Q: The target is peptide-methionine (R)-S-oxide reductase: MTNTDDNTEKLSKEAHYVTQEQGTEPAFSGEYLDHKADGTYTCVVCGTELFDSDTKFESGTGWPSFSKARTDNIELQADKLRGMERTEVVCAHCDAHLGHVFDDGPTDDDNTDVPPTGKRYCINSAALEFKESTDEEQS

With each chain numbered sequentially, the starting nanobody is: QLQLVESGGGLVQAGGSLRLSCTASGSTDGMGWFRQGPGKEREFVAYIDLESGRTYYADSVKGRFTISRDNAKNTLYLQMNSLKSEDTAVYYCAAHEAGRPEYPAVWGKGTRVTVSS

Structure prediction before any mutation:
Amino acid sequence: MTNTDDNTEKLSKEAHYVTQEQGTEPAFSGEYLDHKADGTYTCVVCGTELFDSDTKFESGTGWPSFSKARTDNIELQADKLRGMERTEVVCAHCDAHLGHVFDDGPTDDDNTDVPPTGKRYCINSAALEFKESTDEEQS
Amino acid sequence: QLQLVESGGGLVQAGGSLRLSCTASGSTDGMGWFRQGPGKEREFVAYIDLESGRTYYADSVKGRFTISRDNAKNTLYLQMNSLKSEDTAVYYCAAHEAGRPEYPAVWGKGTRVTVSS
Repeated sequence: MTNTDDNTEKLSKEAHYVTQEQGTEPAFSGEYLDHKADGTYTCVVCGTELFDSDTKFESGTGWPSFSKARTDNIELQADKLRGMERTEVVCAHCDAHLGHVFDDGPTDDDNTDVPPTGKRYCINSAALEFKESTDEEQS
Repeated sequence: QLQLVESGGGLVQAGGSLRLSCTASGSTDGMGWFRQGPGKEREFVAYIDLESGRTYYADSVKGRFTISRDNAKNTLYLQMNSLKSEDTAVYYCAAHEAGRPEYPAVWGKGTRVTVSS
């Protein structure tokens, strides 16, 4: 899906590769890997809100990791790669490829600060933009 | 279980060249080079995705560094040309075990590169 303003045409080459060609950004290279500001991660293509900062956790994988998505705003699809059982995460609004979700995320036993859903959404920074929380910025 | 051993670091004059190697003990889905300079956070340098064959470089090294691999030797290389003092760092190899992309990466112990003026 594209807007009349050609949202995908304004994407960086990396964002286009990830979102439109199901690419994966290099491990540990992403802008949001170590990003810790309070706010919401949105789809780089369409602006749909996908993940909240308070669900983001350190996974050691080299990609941003979230324990919970805004589930109405994502869709899950089987990954077609032979020999690997991965679940693809796409933006529900524009079908942009975001990454994959795994069942090895934080649980109640992990004593974590994020929702203990058991899920790990492993998401490309190149598929995201960040909207900083205005509540913390009010003066 | 996957182990990575870097080599090739040393002292080199600015403008010079150096080639780093990283040998993996098992199959990998992707490998990369990272570095940590004095007083800095670890930063991405270069990566090769074995599934797609695509290579990626940090802007600070584009045109000067070339990542490559030798599949028969299971060895990753970083050819560093036109070295600058800001390239001084400990360089780390990192990899994802084959069949486990997007799982925690394995890291080598690093090799030190010092660029003198």

A: All structures and binding effects discussed here are computed predictions, not measurements.

Q: Does the Y103V variant of the binder bind the target more tightly than the starting design?

A: No, predicted binding is far weaker. The binder's Y103 rests against the target's F102, and with valine there is no reliable bound pose. A short, branched side chain probably cannot reach as far as the ring does.

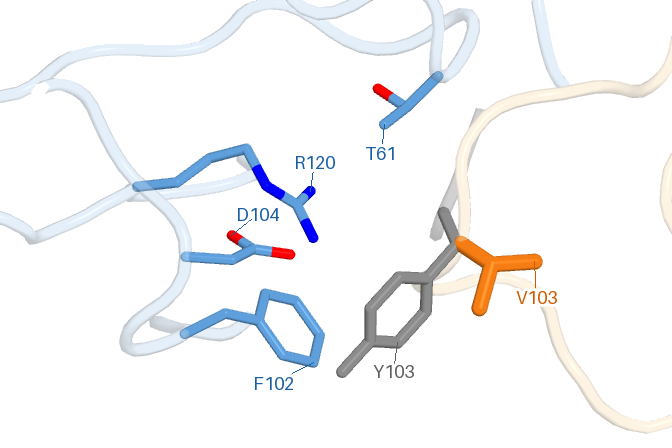
Y103V, with the old side chain in gray, the new one in orange and target residues T61, F102, D104 and R120 in blue. These views use one predicted model apiece and draw its polar contacts as dashes; the text follows the consensus of the predictions, so the two can differ.

Q: With E102L, is binding tightened or loosened?

A: Loosened, by the look of the prediction. The binder's E102 lies against the target's W63, H100, F102 and C122. It also forms a salt bridge with R86 and hydrogen bonds to H100 and, through the backbone, R120. The leucine variant cannot be placed with confidence, which suggests that this largely aromatic pocket also needs the carboxylate.

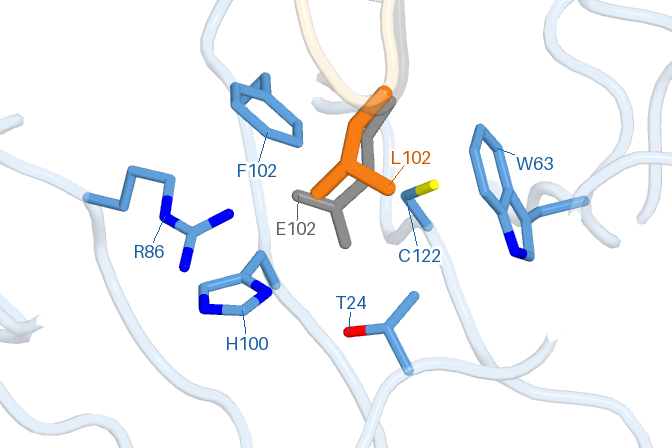
E102L among target residues T24, W63, R86, H100, F102 and C122.

Q: Does binding survive P101L, Y103K and P104Q intact?

A: Yes, and it is predicted to improve greatly, making this the best design so far. Where proline meets only the target's M84, L101 also reaches W63 and R82. K103 stays against the target's F102 and adds a salt bridge to D104, though it sits near the similarly charged R120. Q104 keeps proline's contact with the target's G60 but not T61. The swaps come together, so none can take the credit alone.

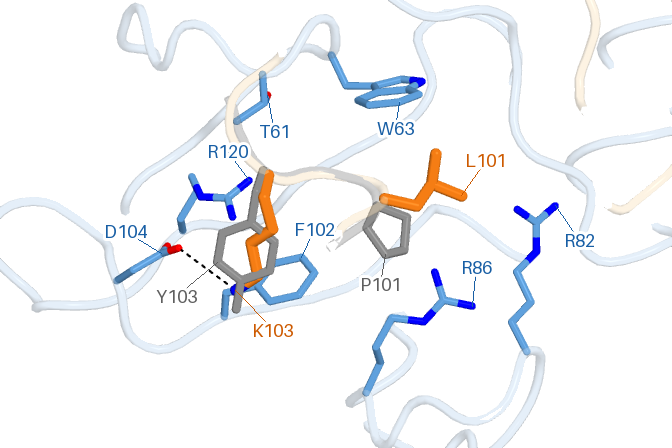
Y103K and P101L, with target residues including W63, R82, F102, D104 and R120.

Q: Does adding G30Y make that design bind more tightly?

A: No, computed binding is weaker, and glycine stays. The binder's G30 has no lasting contact with the target, and tyrosine only grazes the target's T24 and R82. In this design, the ring may gain too little to repay the loss of glycine's flexibility.

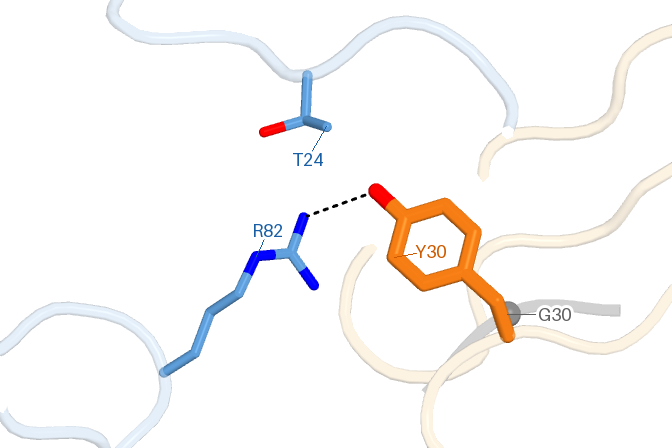
G30Y beside target residues T24 and R82.

Q: Does K103Y tighten or loosen binding?

A: It tightens predicted binding, and this variant becomes the best design so far. The restored tyrosine keeps the contact with the target's F102, giving up both the salt bridge to D104 and the like charge near R120. An uncharged ring seems to suit this spot better, so the earlier triple swap probably gains in spite of its lysine.

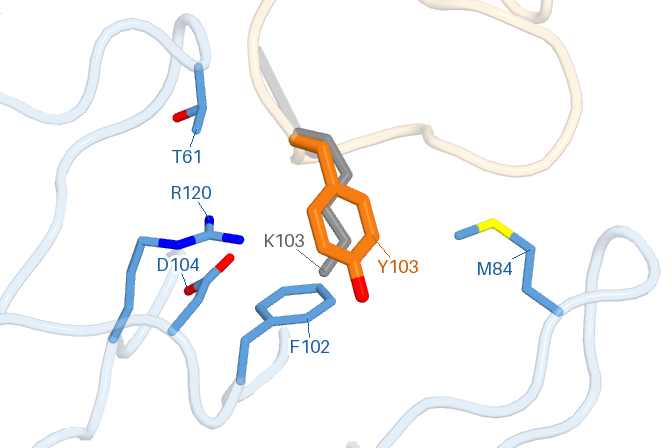
K103Y with target residues T61, M84, F102, D104 and R120.

Q: Does binding come through Y47F, R54G and G99T intact?

A: No, it is predicted to weaken sharply. In the best design so far, Y47 leans on the target's P26, R54 pairs with the target's E14 and lies against Y17, and G99 brushes the target's M84. The variant has no dependable pose. Losing the arginine's contacts is a plausible cause, but the three effects cannot be separated.

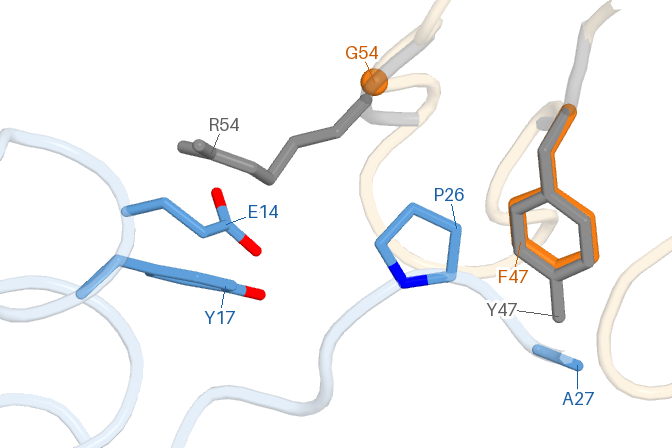
Y47F and R54G, laid onto the earlier design's pose, with target residues E14, Y17, P26 and A27.

Q: With the binder's Y103 back in place, does the G30Y variant bind more tightly than the best design so far?

A: No, modelled binding is again weaker. Unlike glycine, Y30 lies against the target's R82 and hydrogen bonds to it, while the binder's Y47 gains contact with the target's A27. However, the binder's L101 loses R82, so the tyrosine may be trading one contact for another.

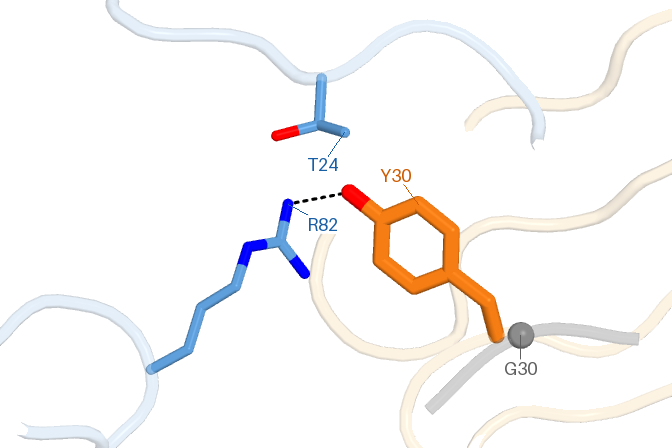
G30Y with target residues T24 and R82.

Q: With Y56F, G99P and L101Q, is binding tightened or loosened?

A: Loosened a great deal, according to the prediction. F56 meets the target's P26 as tyrosine does, and P99, like glycine, only skims the target's M84. The clearest change is at binder position 101, where leucine's packing against the target's W63, R82 and M84 gives way to faint contact with M84 and F102. A polar amide may suit that surface poorly, though the other swaps could also contribute.

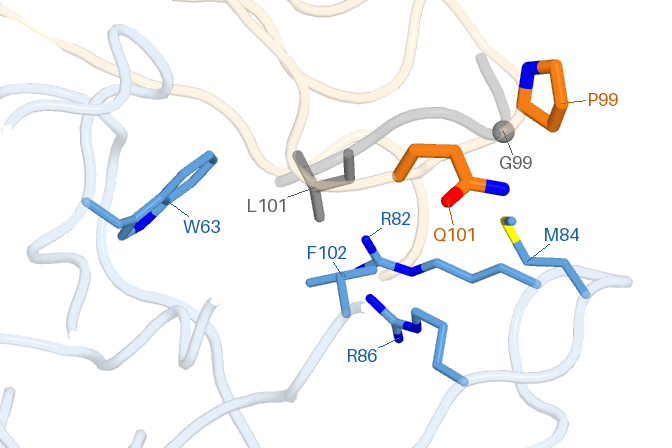
L101Q and G99P with target residues W63, R82, M84, R86 and F102.

Q: Does binding survive L101P on its own?

A: No, it weakens greatly in the prediction, so leucine stays. Proline keeps the target's M84 but loses W63 and R82, and the salt bridge from the binder's D49 to R82 disappears too. In this design, leucine appears to cover a patch that proline leaves open.

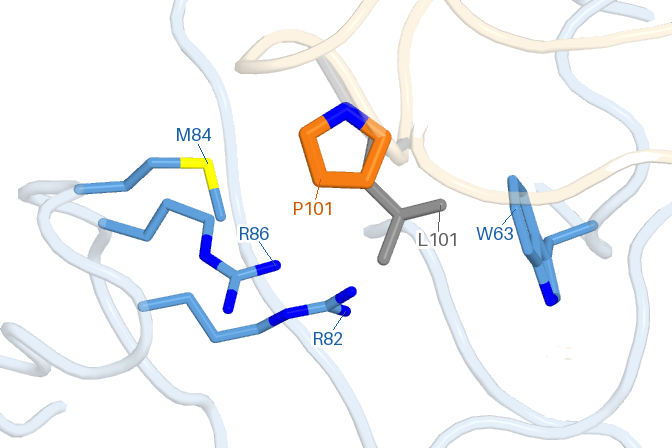
L101P with target residues W63, R82, M84 and R86.

Q: Does the variant with R54S, E102F and Y103E bind more tightly than the best design so far?

A: No, computed binding is much weaker. S54 loses arginine's hold on the target's E14 and Y17. Phenylalanine fills the same pocket as the binder's E102, keeps the backbone hydrogen bond to the target's R120 and also reaches T24 and L81, but it lacks the salt bridge to R86 and the hydrogen bond to H100. E103 gives up tyrosine's contact with the target's F102 and only brushes G60, T61 and R120. The extra packing apparently cannot offset these combined losses.

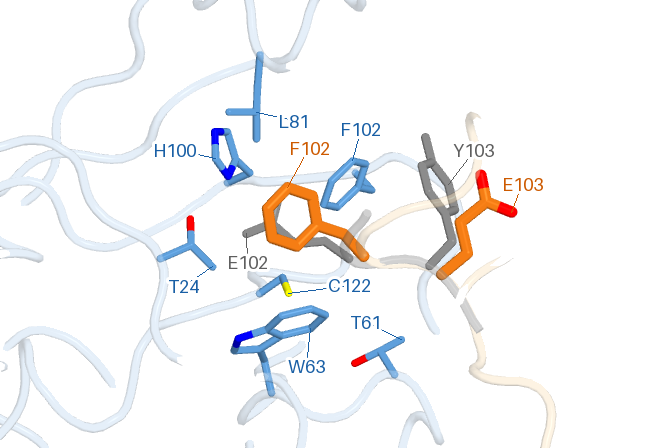
E102F and Y103E with target residues T24, T61, W63, L81, H100, F102 and C122.

Q: Is binding tightened or loosened by D49Q?

A: It is expected to loosen. Q49 touches the target's Y17 and hydrogen bonds to both Y17 and the backbone of T24. In exchange, aspartate's salt bridge with the target's R82 is gone, and the binder's L101 loses R82 as well. The new hydrogen bonds seem not to make up for those losses.

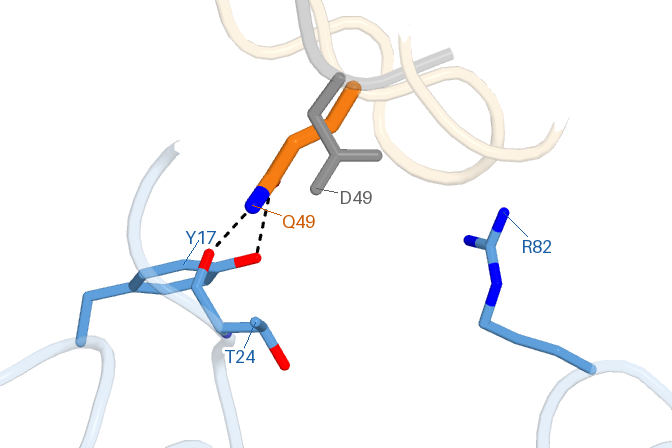
D49Q with target residues Y17, T24 and R82.

Q: Does binding survive R54L intact?

A: No, it weakens, going by the prediction. Arginine forms a salt bridge with the target's E14 and lies against Y17, both helical residues, whereas leucine hardly reaches Y17. This site seems to favor a long side chain with a charged, hydrogen-bonding tip.

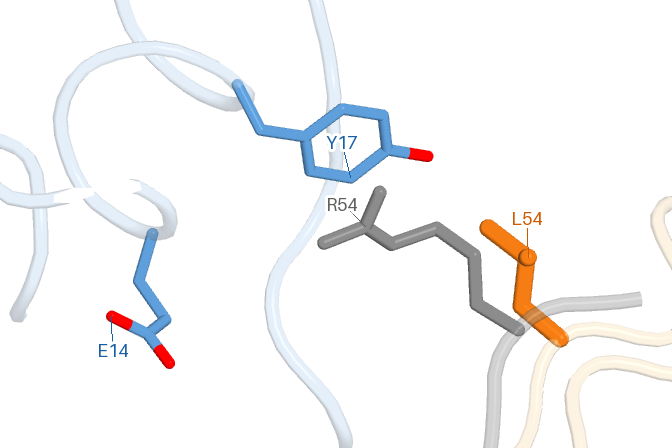
R54L with target residues E14 and Y17.

Q: Does the E51I variant bind more tightly than the best design so far?

A: No, predicted binding is essentially unchanged, and the best design so far stays as it is. Isoleucine rests against the target's R82 as glutamate does, but cannot form the salt bridge, and the binder's L101 loses its contact with R82. The charge at binder position 51 therefore looks dispensable.

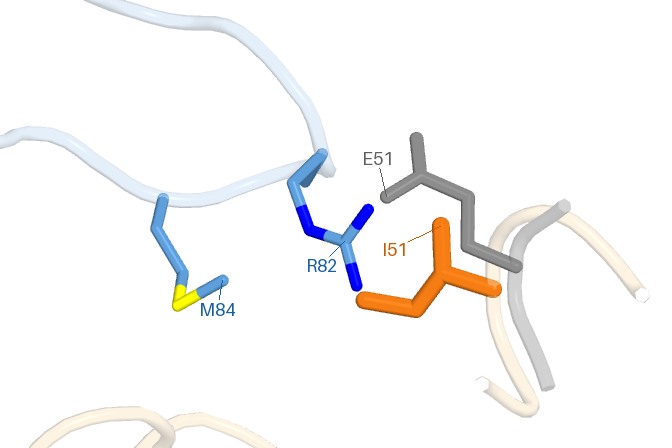
E51I with target residues R82 and M84.

Q: With S52M, Y56I and A105Q, is binding tightened or loosened?

A: Greatly loosened in the prediction, with no trustworthy pose. Before the swaps, S52 grazes the target's Y17 and Y56 leans on the target's P26. A105 nestles against the target's F28 while its backbone hydrogen bonds to that of G60. So close an approach between backbones may leave no room for glutamine, although the loss of the ring at 56 or the added bulk at 52 could matter too.

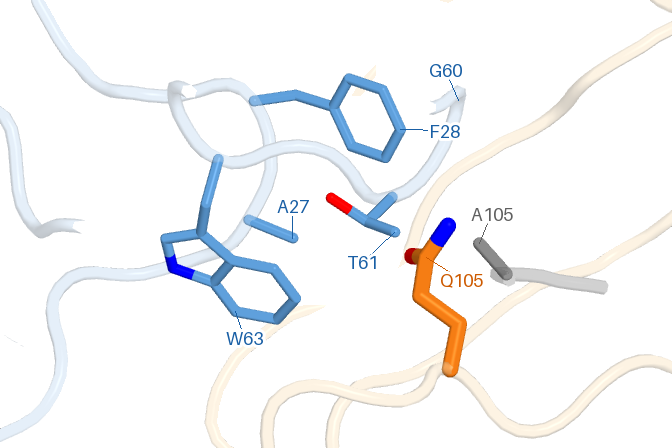
A105Q with target residues A27, F28, G60, T61 and W63.

Q: Does binding survive G30Y, E51I and L101P together?

A: Yes, and computed binding improves, so all three are carried into the best design so far. Where glycine has no lasting contact, Y30 now lies against the target's W63. I51 stays on the target's R82 without the salt bridge, and P101 keeps the target's M84 while releasing W63 and R82. Elsewhere, the binder's Y47 gains packing and a hydrogen bond with the target's A27, the latter to its backbone. The binder's D49 loses its salt bridge to R82, and Q104 loses a hydrogen bond to the backbone of the target's S59.

Taken singly, G30Y weakens predicted binding, E51I leaves it about the same and L101P weakens it greatly, so the gain belongs to the combination. One reading is that the compact proline frees space beside W63 for the tyrosine ring, which covers what leucine vacates.

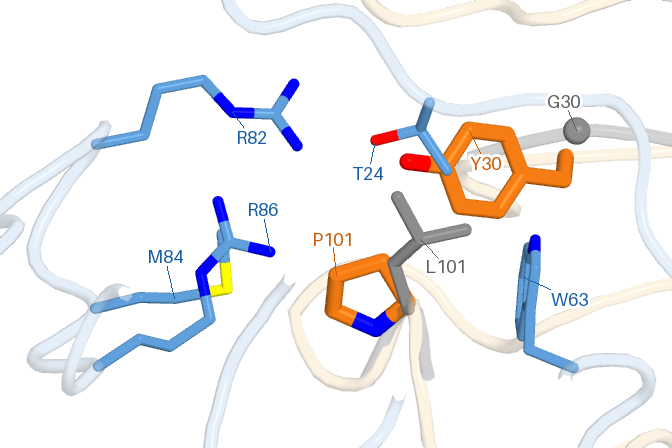
L101P and G30Y with target residues T24, W63, R82, M84 and R86.

Q: Does the variant with D49Y, I51Y and Q104P bind more tightly than that design?

A: No, modelled binding is far weaker, and the binder cannot be placed reliably. In the best design so far, D49 skims the target's Y17 and T24, I51 rests on the target's R82, and Q104 meets the target's G60. Two new rings may crowd the interface, and proline may restrict the binder's loop. The starting design does find a pose with P104, however, and the contacts do not show which swap is responsible.

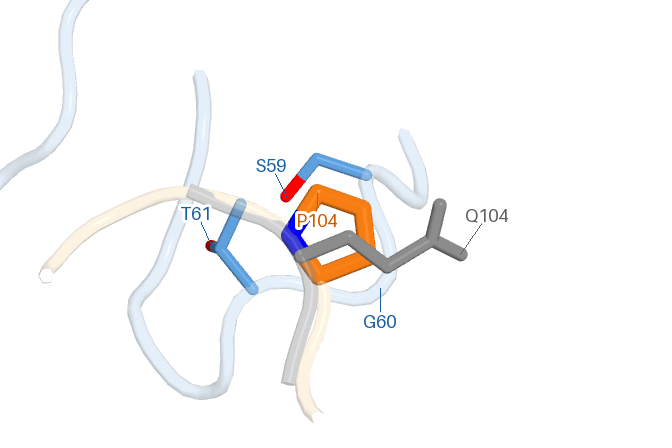
Q104P with target residues S59, G60 and T61.

Q: Does A105V tighten or loosen binding?

A: It loosens predicted binding sharply, so alanine stays. A105 fits against the target's F28 and shares a backbone hydrogen bond with the target's G60, while the valine variant has no convincing pose. Even a small branched side chain probably pushes the two backbones apart, which would also fit the result for the variant carrying glutamine here.

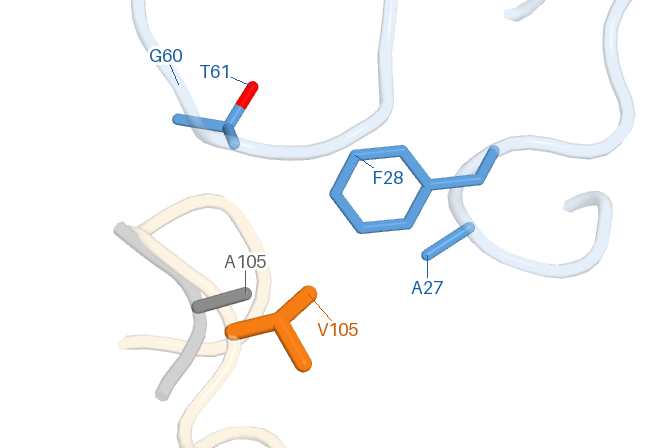
A105V with target residues A27, F28, G60 and T61.

Q: Which design is the best overall?

A: It is the variant that combines G30Y, E51I and L101P. Since positions 101 and 103 are back to their starting residues, it differs from the start only by G30Y, E51I and P104Q. It is predicted to bind far better than the start, with a confidently modelled interface.

Its sequence is: QLQLVESGGGLVQAGGSLRLSCTASGSTDYMGWFRQGPGKEREFVAYIDLISGRTYYADSVKGRFTISRDNAKNTLYLQMNSLKSEDTAVYYCAAHEAGRPEYQAVWGKGTRVTVSS

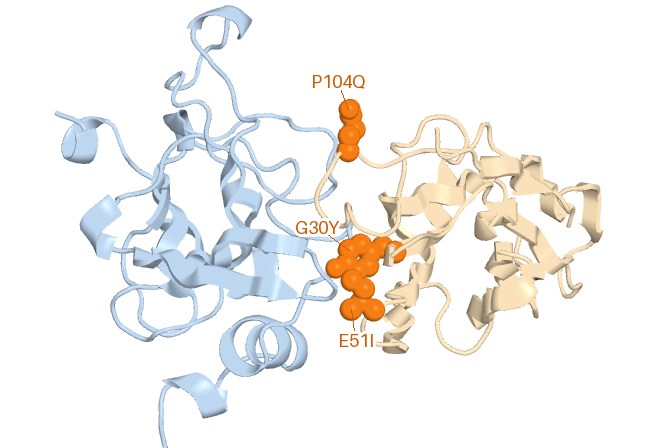
The whole final complex, with the target in pale blue, the binder in pale orange and the side chains that differ from the start as orange spheres.

Q: What does this target want from a binder?

A: The predictions favor an interface centered on binder positions 102 to 105. A glutamate at 102 fills the pocket formed by the target's W63, H100, F102 and C122 and pairs with R86. Tyrosine at 103 covers the target's F102, and a small alanine at 105 fits beside the target's F28 and G60. Glutamine at 104 accompanies the better designs, though its effect is never isolated.

They also favor covering the target's W63 and M84, either with leucine at binder position 101 or, better, with Y30 and P101 alongside I51, so these positions are best chosen together. In that arrangement, the target's R82 rests against the binder's I51 and forms a salt bridge with the binder's D29. Arginine is preferred at binder position 54, where it lies against the target's Y17 and hydrogen bonds to it. The binder's aromatic F34, F44, Y47, Y56 and W107 line the target's loop from P26 to S29, and the binder's H96 meets the target's T61 and W63, though none of these is varied alone.

The predictions argue against a nonpolar replacement at binder position 102, a short or charged side chain at 103, added bulk at 105, and giving up the arginine at 54 or the aspartate at 49. They also discourage introducing either Y30 or P101 alone into a design that has G30 and L101.